Substitutions in a minibinder against an N-acetyltransferase

The target, an N-acetyltransferase from Erythrobacter aureus: MKVERIEIERQNSADSGAYLAVGASGTEAGKLTWTLRDGARDAQHTIVPSHMRGHGIAARLVDALIEDARREGFTIIPSCSYVAAQFERHPEWADLRA

The starting binder, 64 residues long: SDEELIRLIDEEAERAGNTNLDPADILHIARTPEEARRARRFFPPSDRPFFRALIRVLRAVAAQ

This is the structural model for those sequences.
Amino acid sequence: MKVERIEIERQNSADSGAYLAVGASGTEAGKLTWTLRDGARDAQHTIVPSHMRGHGIAARLVDALIEDARREGFTIIPSCSYVAAQFERHPEWADLRA
Amino acid sequence: SDEELIRLIDEEAERAGNTNLDPADILHIARTPEEARRARRFFPPSDRPFFRALIRVLRAVAAQ
């Protein structure tokens, strides 16, 4: 793996934010962006550069969003195709869907 | 292994056309041909070549 250690960082503003997948050197390996909508996080874009494919980075970004929803008590609008497909595959996440 | 499966899907998808979808991520939502057909509905038509490649590989693996 070209970037074996990926950490998920958070960038949050009052009404929008992002989850950033960051490699050991600080290089951005992908992101998931959201906007706030009536208290829910609307997950709008999941972007992984082509050279970072093969490492499951989008799945890691979604996992971080779900973990935060559990811990912080917000719900999610799955506007992004990948996030919507993940919710379909995870009936145990149904209570997190806005 | 998932590394082998990812490689097979990548090779088949490259042959079918360019896409930004990552088989390592898609295997989290689709590991059988039926699951792949259901997942495809969440993605735009431009991703259909990827899902055709994915289904072809998943069927080949299941036939063993």
């Amino acid at each position: 793996m070209k970037v074996e250690r990926i950490e998920i960082e958070r960038q949050n503003s009052a009404d929008s934010g992002a989850y950033l997948a960051v490699g050991a050197s600080g290089t951005e390996a992908g992101k998931l962006t959201w906007t706030l909508r009536d208290g829910a996080r609307d997950a709008q874009h999941t972007i992984v550069p082509s050279h970072m494919r093969g490492h499951g980075i989008a799945a890691r970004l979604v996992d971080a969003l779900i973990e935060d929803a559990r811990r912080e008590g917000f719900t999610i609008i799955p506007s992004c195709s990948y996030v919507a497909a993940q919710f379909e595959r995870h009936p145990e996440w149904a209570d997190l869907r806005a | 292994s998932d590394e082998e499966l990812i490689r097979l899907i990548d090779e088949e998808a490259e042959r079918a056309g360019n896409t930004n979808l990552d088989p390592a991520d898609i295997l989290h939502i689709a590991r059988t041909p039926e699951e792949a057909r259901r997942a495809r509905r969440f993605f735009p038509p431009s991703d259909r070549p990827f899902f055709r490649a994915l289904i072809r590989v998943l069927r080949a693996v299941a036939a063993q």

The site had two parts. Target loop residues R53 to G56 and the helix beginning at I57 met the binder's D10, L21, D22, A24, D25 and H28. The target's mostly helical stretch from S81 to R89 met the binder's I26, I29, E35, F42 and F43, as well as D25. All structures and outcomes here were computed rather than measured, with each effect resting on a model's assessment of the predicted interface.

1. Binding-wise, the I29S variant was predicted to be greatly impaired. In the binder's second helix, I29 had rested against target Y82, A85, Q86 and R89. With serine, the model could not place the binder reliably, probably because a small polar group cannot cover this largely nonpolar surface.

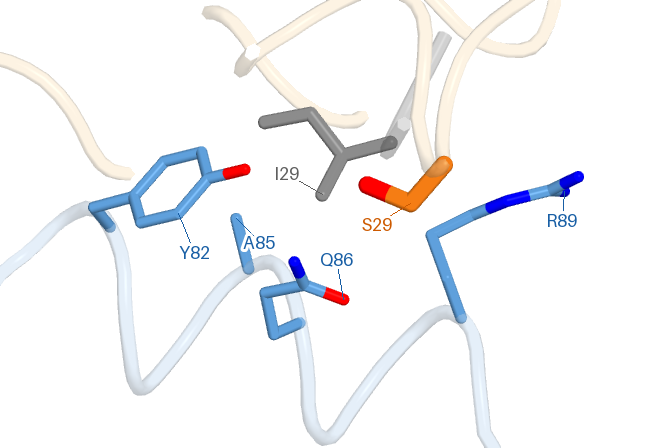
I29S laid onto the earlier pose, with the old side chain gray, the new one orange and target Y82, A85, Q86 and R89 blue. These views use one predicted model apiece and draw its polar contacts as dashes; only those that persist from model to model count as bonds in the text.

2. For this binder, D25N was predicted to hinder binding severely. In the second helix, D25 had hydrogen-bonded to the backbone of target I57, A58 and A59. Asparagine kept these contacts, although binder I29 lost its hold on target R89. The exposed amides at the start of a helix favor a negative partner, so the missing charge may have been the cost.

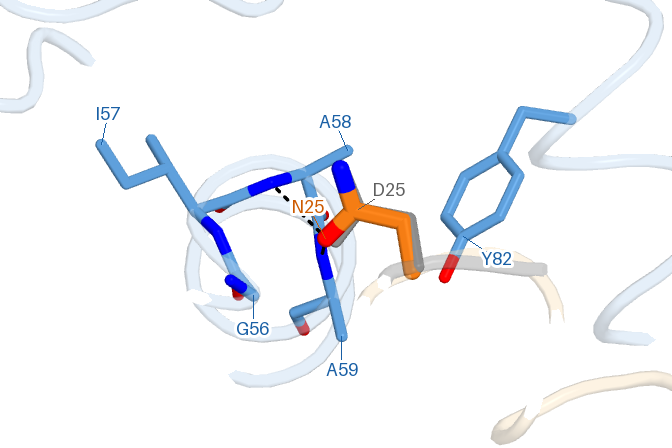
D25N beside target G56, I57, A58, A59 and Y82.

3. For D22N, the computed call was far worse. This loop aspartate had lain against target R53 and hydrogen-bonded to the G54 backbone, and the variant had no dependable placement. Since asparagine is almost the same size, the result suggests that negative charge mattered near R53.

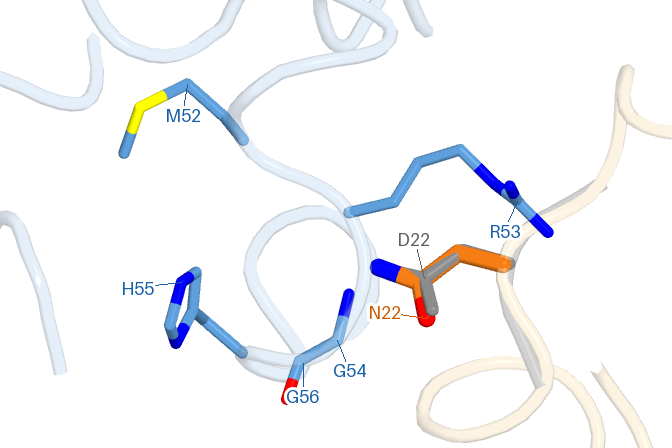
D22N laid onto the earlier pose, beside target M52 to G56.

4. In the F42H variant, the predicted bond with the target was stronger than in the running best. Histidine, in the third helix, preserved phenylalanine's backbone hydrogen bond to target S81 and its packing against A84, A85 and E88, and added a hydrogen bond to E88. Binder R41 also gained a salt bridge to E88, while I29 lost its backbone hydrogen bond to target R89. A polar ring apparently suited this border between alanines and an acid. F42H was carried forward.

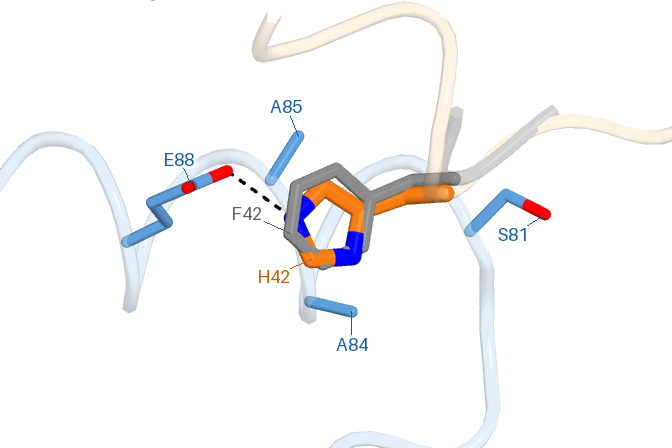
F42H beside target S81, A84, A85 and E88.

5. With N20L, E35D and R41I made together, the binder was expected to bind far worse. Loop position 20 only grazed target R53, before and after. In the third helix, the shorter D35 lost the salt bridge to target R89, and the nonpolar I41 lost the one to E88. These losses are plausible causes, but the substitutions could not be judged separately.

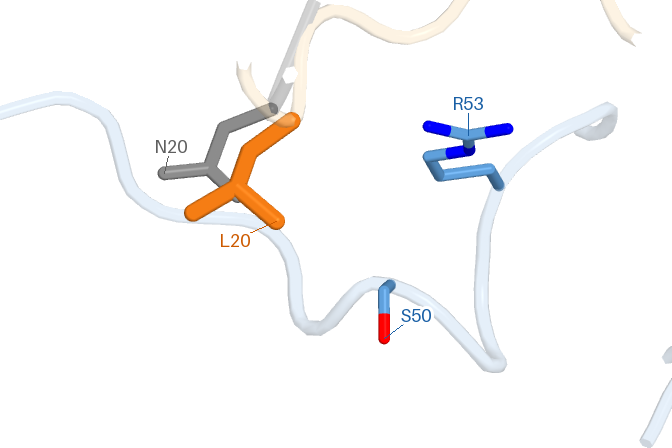
N20L near target S50 and R53.

6. Introduced into this binder, I6E was a predicted setback. Neither residue at this first-helix position had lasting contact with the target. Elsewhere, binder H42 gained packing against target S81 and I29 lost it against R89. The effect seems to have been indirect, perhaps through the binder's own fold.

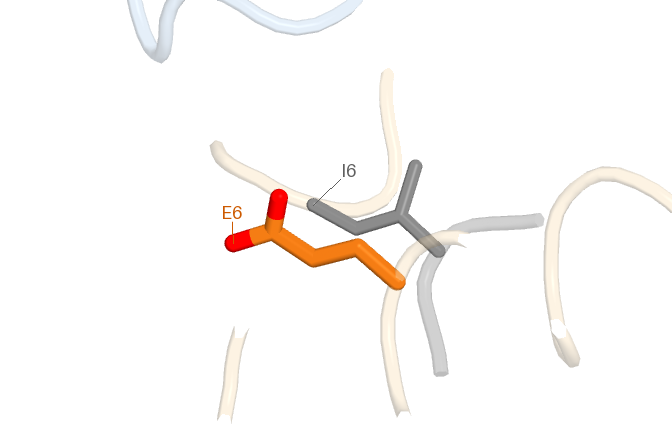
I6E, with no target residue close enough to draw.

7. In modelled binding, the P23G variant was heavily impaired. Proline, at the start of the second helix, had only brushed target R53, and glycine made no stable contact. Binder I26, I29 and H42 lost packing against target Y82, R89 and E88, respectively. Binder E35 and R31 came to lie against R89, the latter bringing like charges together. A more flexible backbone may have let the interface shift in this sequence.

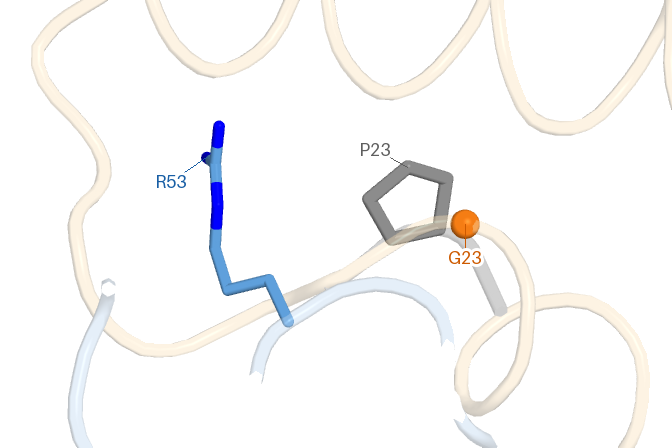
P23G near target R53.

8. For this binder, E35Q was computed to be roughly binding-neutral. Glutamine replaced the salt bridge to target R89 with a hydrogen bond and packing, while binder R38 stopped resting on target E88. A neutral partner with glutamate's reach apparently sufficed for R89. The running best kept E35.

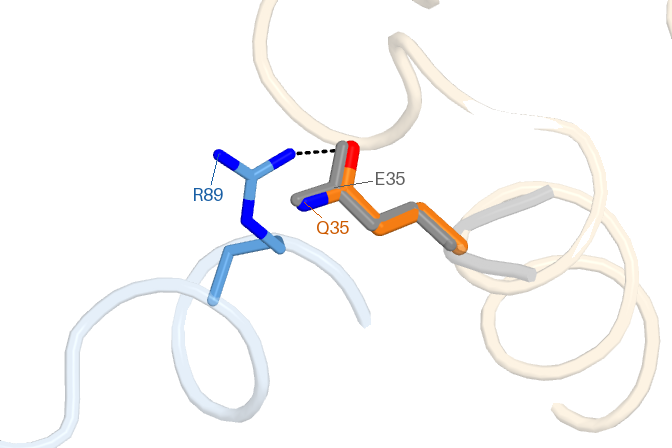
E35Q beside target R89.

9. For E14R, the predicted call was little difference. In the first helix, E14 had made no persistent target contact. Arginine brought a like charge near target R53, which was seemingly tolerated at this peripheral position. It was not kept.

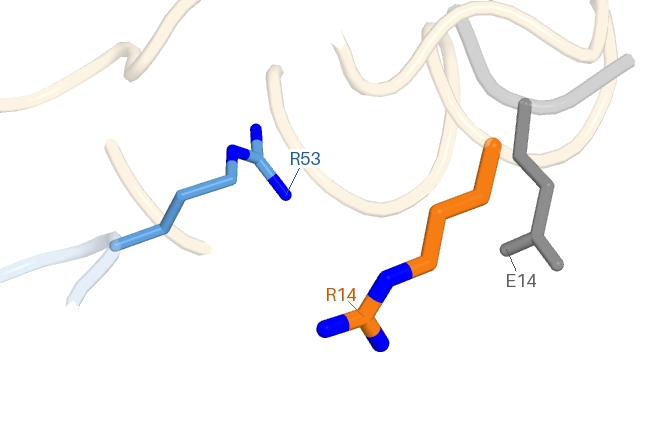
E14R near target R53.

10. In the F43L variant, the modelled bond with the target was much weaker than in the running best. From the loop after the third helix, F43 had pressed against target S81, Y82 and A85. Leucine left the binder's placement uncertain, suggesting that hydrophobicity alone could not replace the broad aromatic ring.

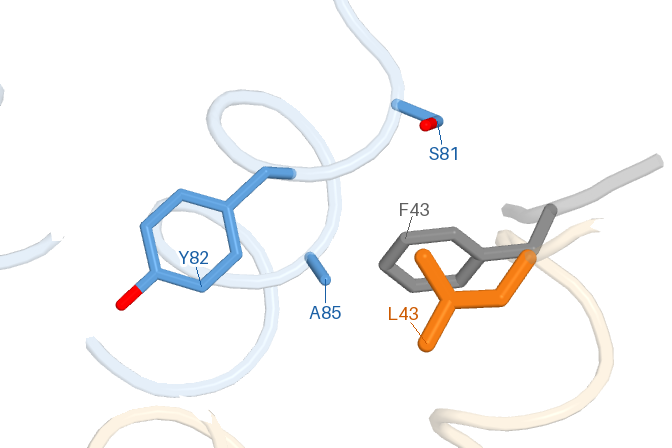
F43L beside target S81, Y82 and A85.

11. With I29M, the binder was expected to bind far worse. Isoleucine had fitted against target Y82, A85, Q86 and R89, whereas methionine yielded no trustworthy complex. Methionine is also nonpolar but is longer and more flexible, so the compact, branched shape probably counted.

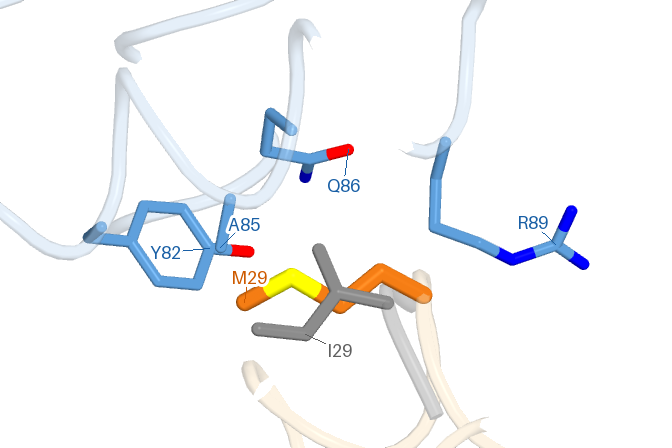
I29M beside target Y82, A85, Q86 and R89.

12. Introduced together, D10E, E35K and R38F were a large setback for predicted binding. Binder D10, in the first helix, had formed a salt bridge with target R53, E35 had paired with R89, and R38 had leaned on E88. No reliable arrangement emerged. Lysine facing R89 is a reasonable suspect, though this step did not isolate it.

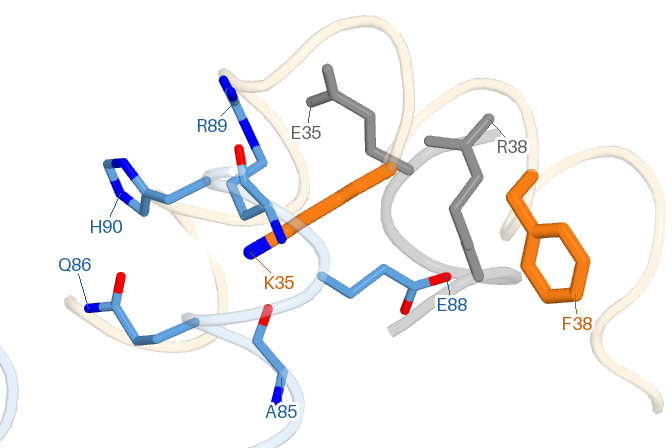
R38F and E35K laid onto the earlier pose, near target A85, Q86, E88, R89 and H90.

13. Binding-wise, the P23L variant was predicted to be badly impaired. Proline's glancing contact with target R53 disappeared, as did the backbone hydrogen bond from binder L21 to R53, although H42 gained packing against target S81. As in step 7, proline's rigidity may have been helping to position the preceding loop and the helix.

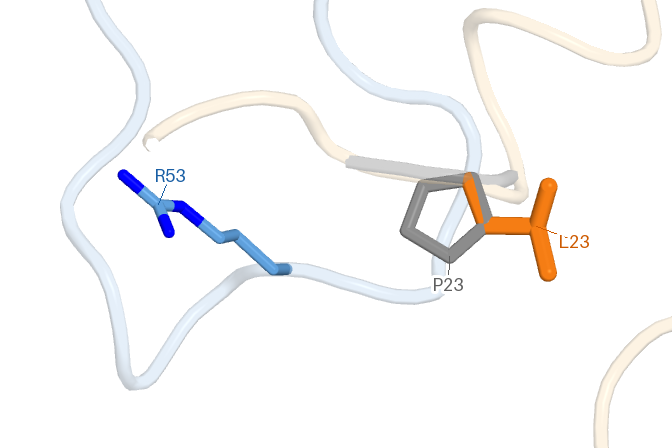
P23L near target R53.

14. For this binder, F43T was computed to hinder binding greatly. Without the ring against target S81, Y82 and A85, the model found no convincing fit. Threonine is smaller and more polar than leucine, and both results pointed to a need for aromatic bulk.

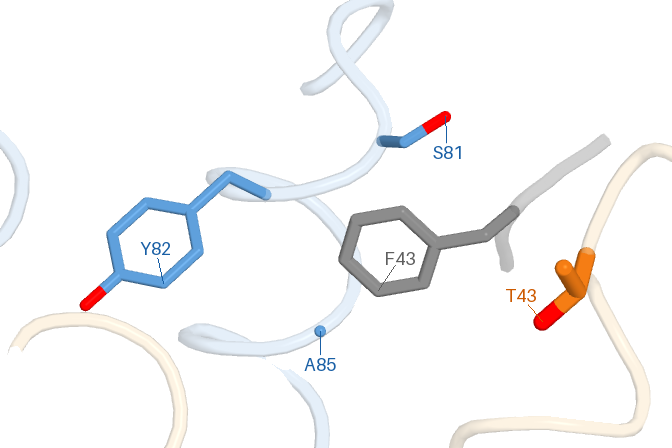
F43T laid onto the earlier pose, beside target S81, Y82 and A85.

15. For I29A, the modelled call was far worse. A methyl group probably could not span the target surface from Y82 to R89 as isoleucine had, and the binder's position was again unresolved. Taken with serine and methionine, this suggested a preference for both the size and shape of isoleucine.

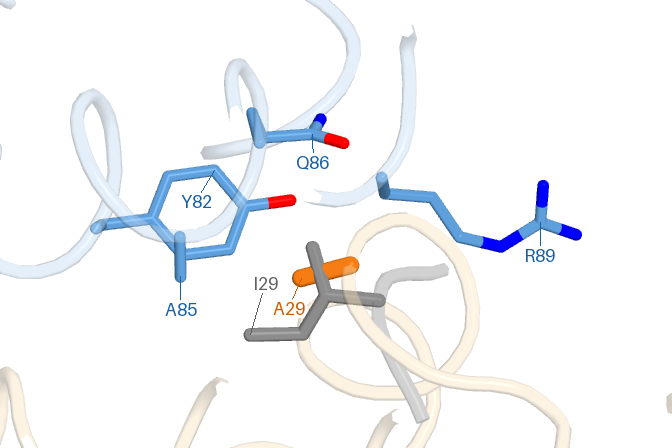
I29A beside target Y82, A85, Q86 and R89.

16. In the N20D variant, the predicted bond with the target was about as strong as in the running best. Both loop residues merely skimmed target R53, so the added charge found no firm partner. N20 stayed.

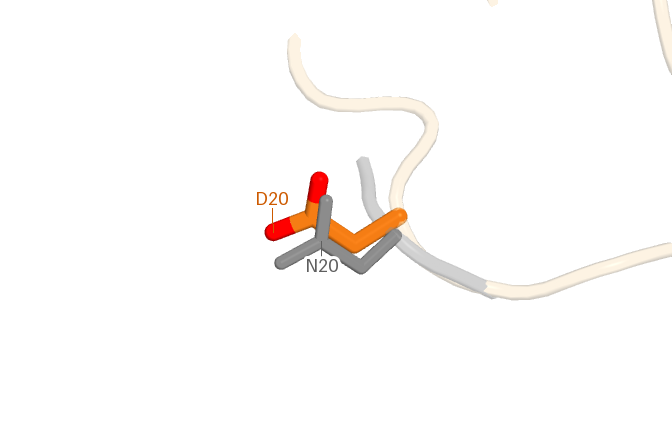
N20D, with no target residue close enough to draw.

17. With E35R, the binder was expected to bind much more poorly. The acid that had paired with target R89 became a positive residue, and the complex could not be modelled with confidence. Given that neutral glutamine had been tolerated, repulsion is a likelier explanation than loss of the salt bridge alone.

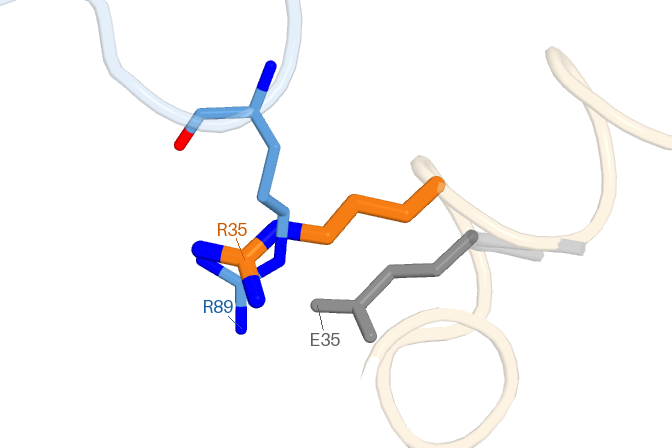
E35R laid onto the earlier pose, beside target R89.

18. Introduced into this binder, E3R was an improvement for predicted binding. Neither residue, early in the first helix, engaged the target consistently, so the contacts did not explain the gain. E3R joined F42H in the running best.

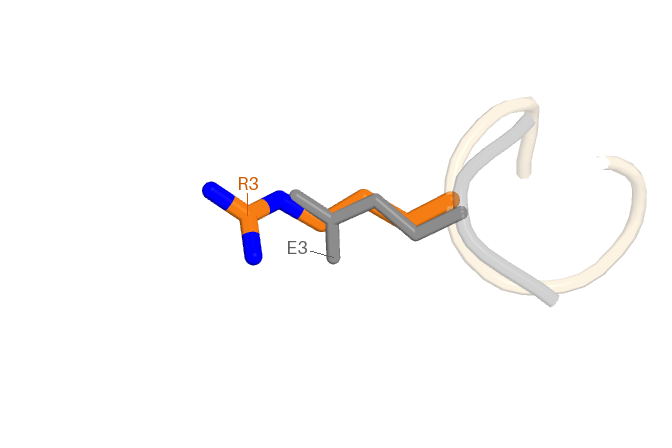
E3R, with no target residue close enough to draw.

19. In computed binding, the variant combining N18M, P23G and E35Q was improved. Where loop residue N18 had made no lasting contact, M18 formed a backbone hydrogen bond to target R53. G23 gave up proline's faint touch on R53, and Q35 again exchanged the R89 salt bridge for a hydrogen bond and packing. Binder N20 now hydrogen-bonded to the backbone of target T46 and V48 and lay against I47. Meanwhile, binder A24 and I26 lost packing against target G54 and Y82, and D25 lost its hydrogen bond to I57. Alone, P23G had been very harmful and E35Q neutral, so the combination may have allowed a new loop arrangement. N18M was never tried alone. All three were kept.

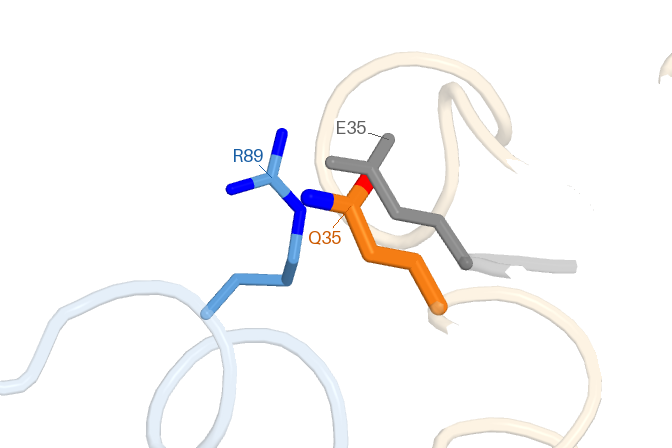
E35Q beside target R89.

The overall best design carried E3R, N18M, P23G, E35Q and F42H. It was predicted to bind far better than the start, with a confidently modelled interface.

Its sequence: SDRELIRLIDEEAERAGMTNLDGADILHIARTPEQARRARRHFPPSDRPFFRALIRVLRAVAAQ

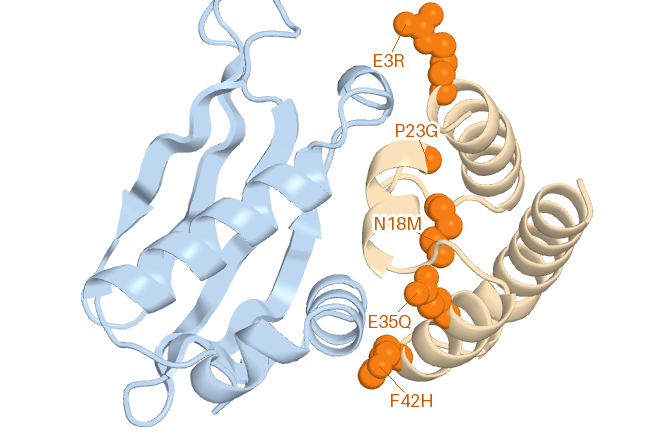
The final complex, with the target pale blue, the binder pale orange and the side chains that differ from the start as orange spheres.

Against the target's R53 loop and the helix that follows, the predictions favored aspartates at binder positions 22 and 25, where even asparagine was costly. Against the surface around target Y82 and A85, they favored isoleucine at 29 and phenylalanine at 43. Smaller replacements at either position, and methionine at 29, were changes to avoid.

Near target E88 and R89, the predictions favored a hydrogen-bonding histidine at binder position 42 and glutamate or glutamine at 35, where a positive charge fared badly. Isoleucine was preferred to glutamate at 6, and arginine to glutamate at 3, though neither position had stable target contacts. At 23, the predictions favored proline over either single substitution, and glycine did well only alongside M18 and Q35, when the binder's loop also reached target T46 to V48.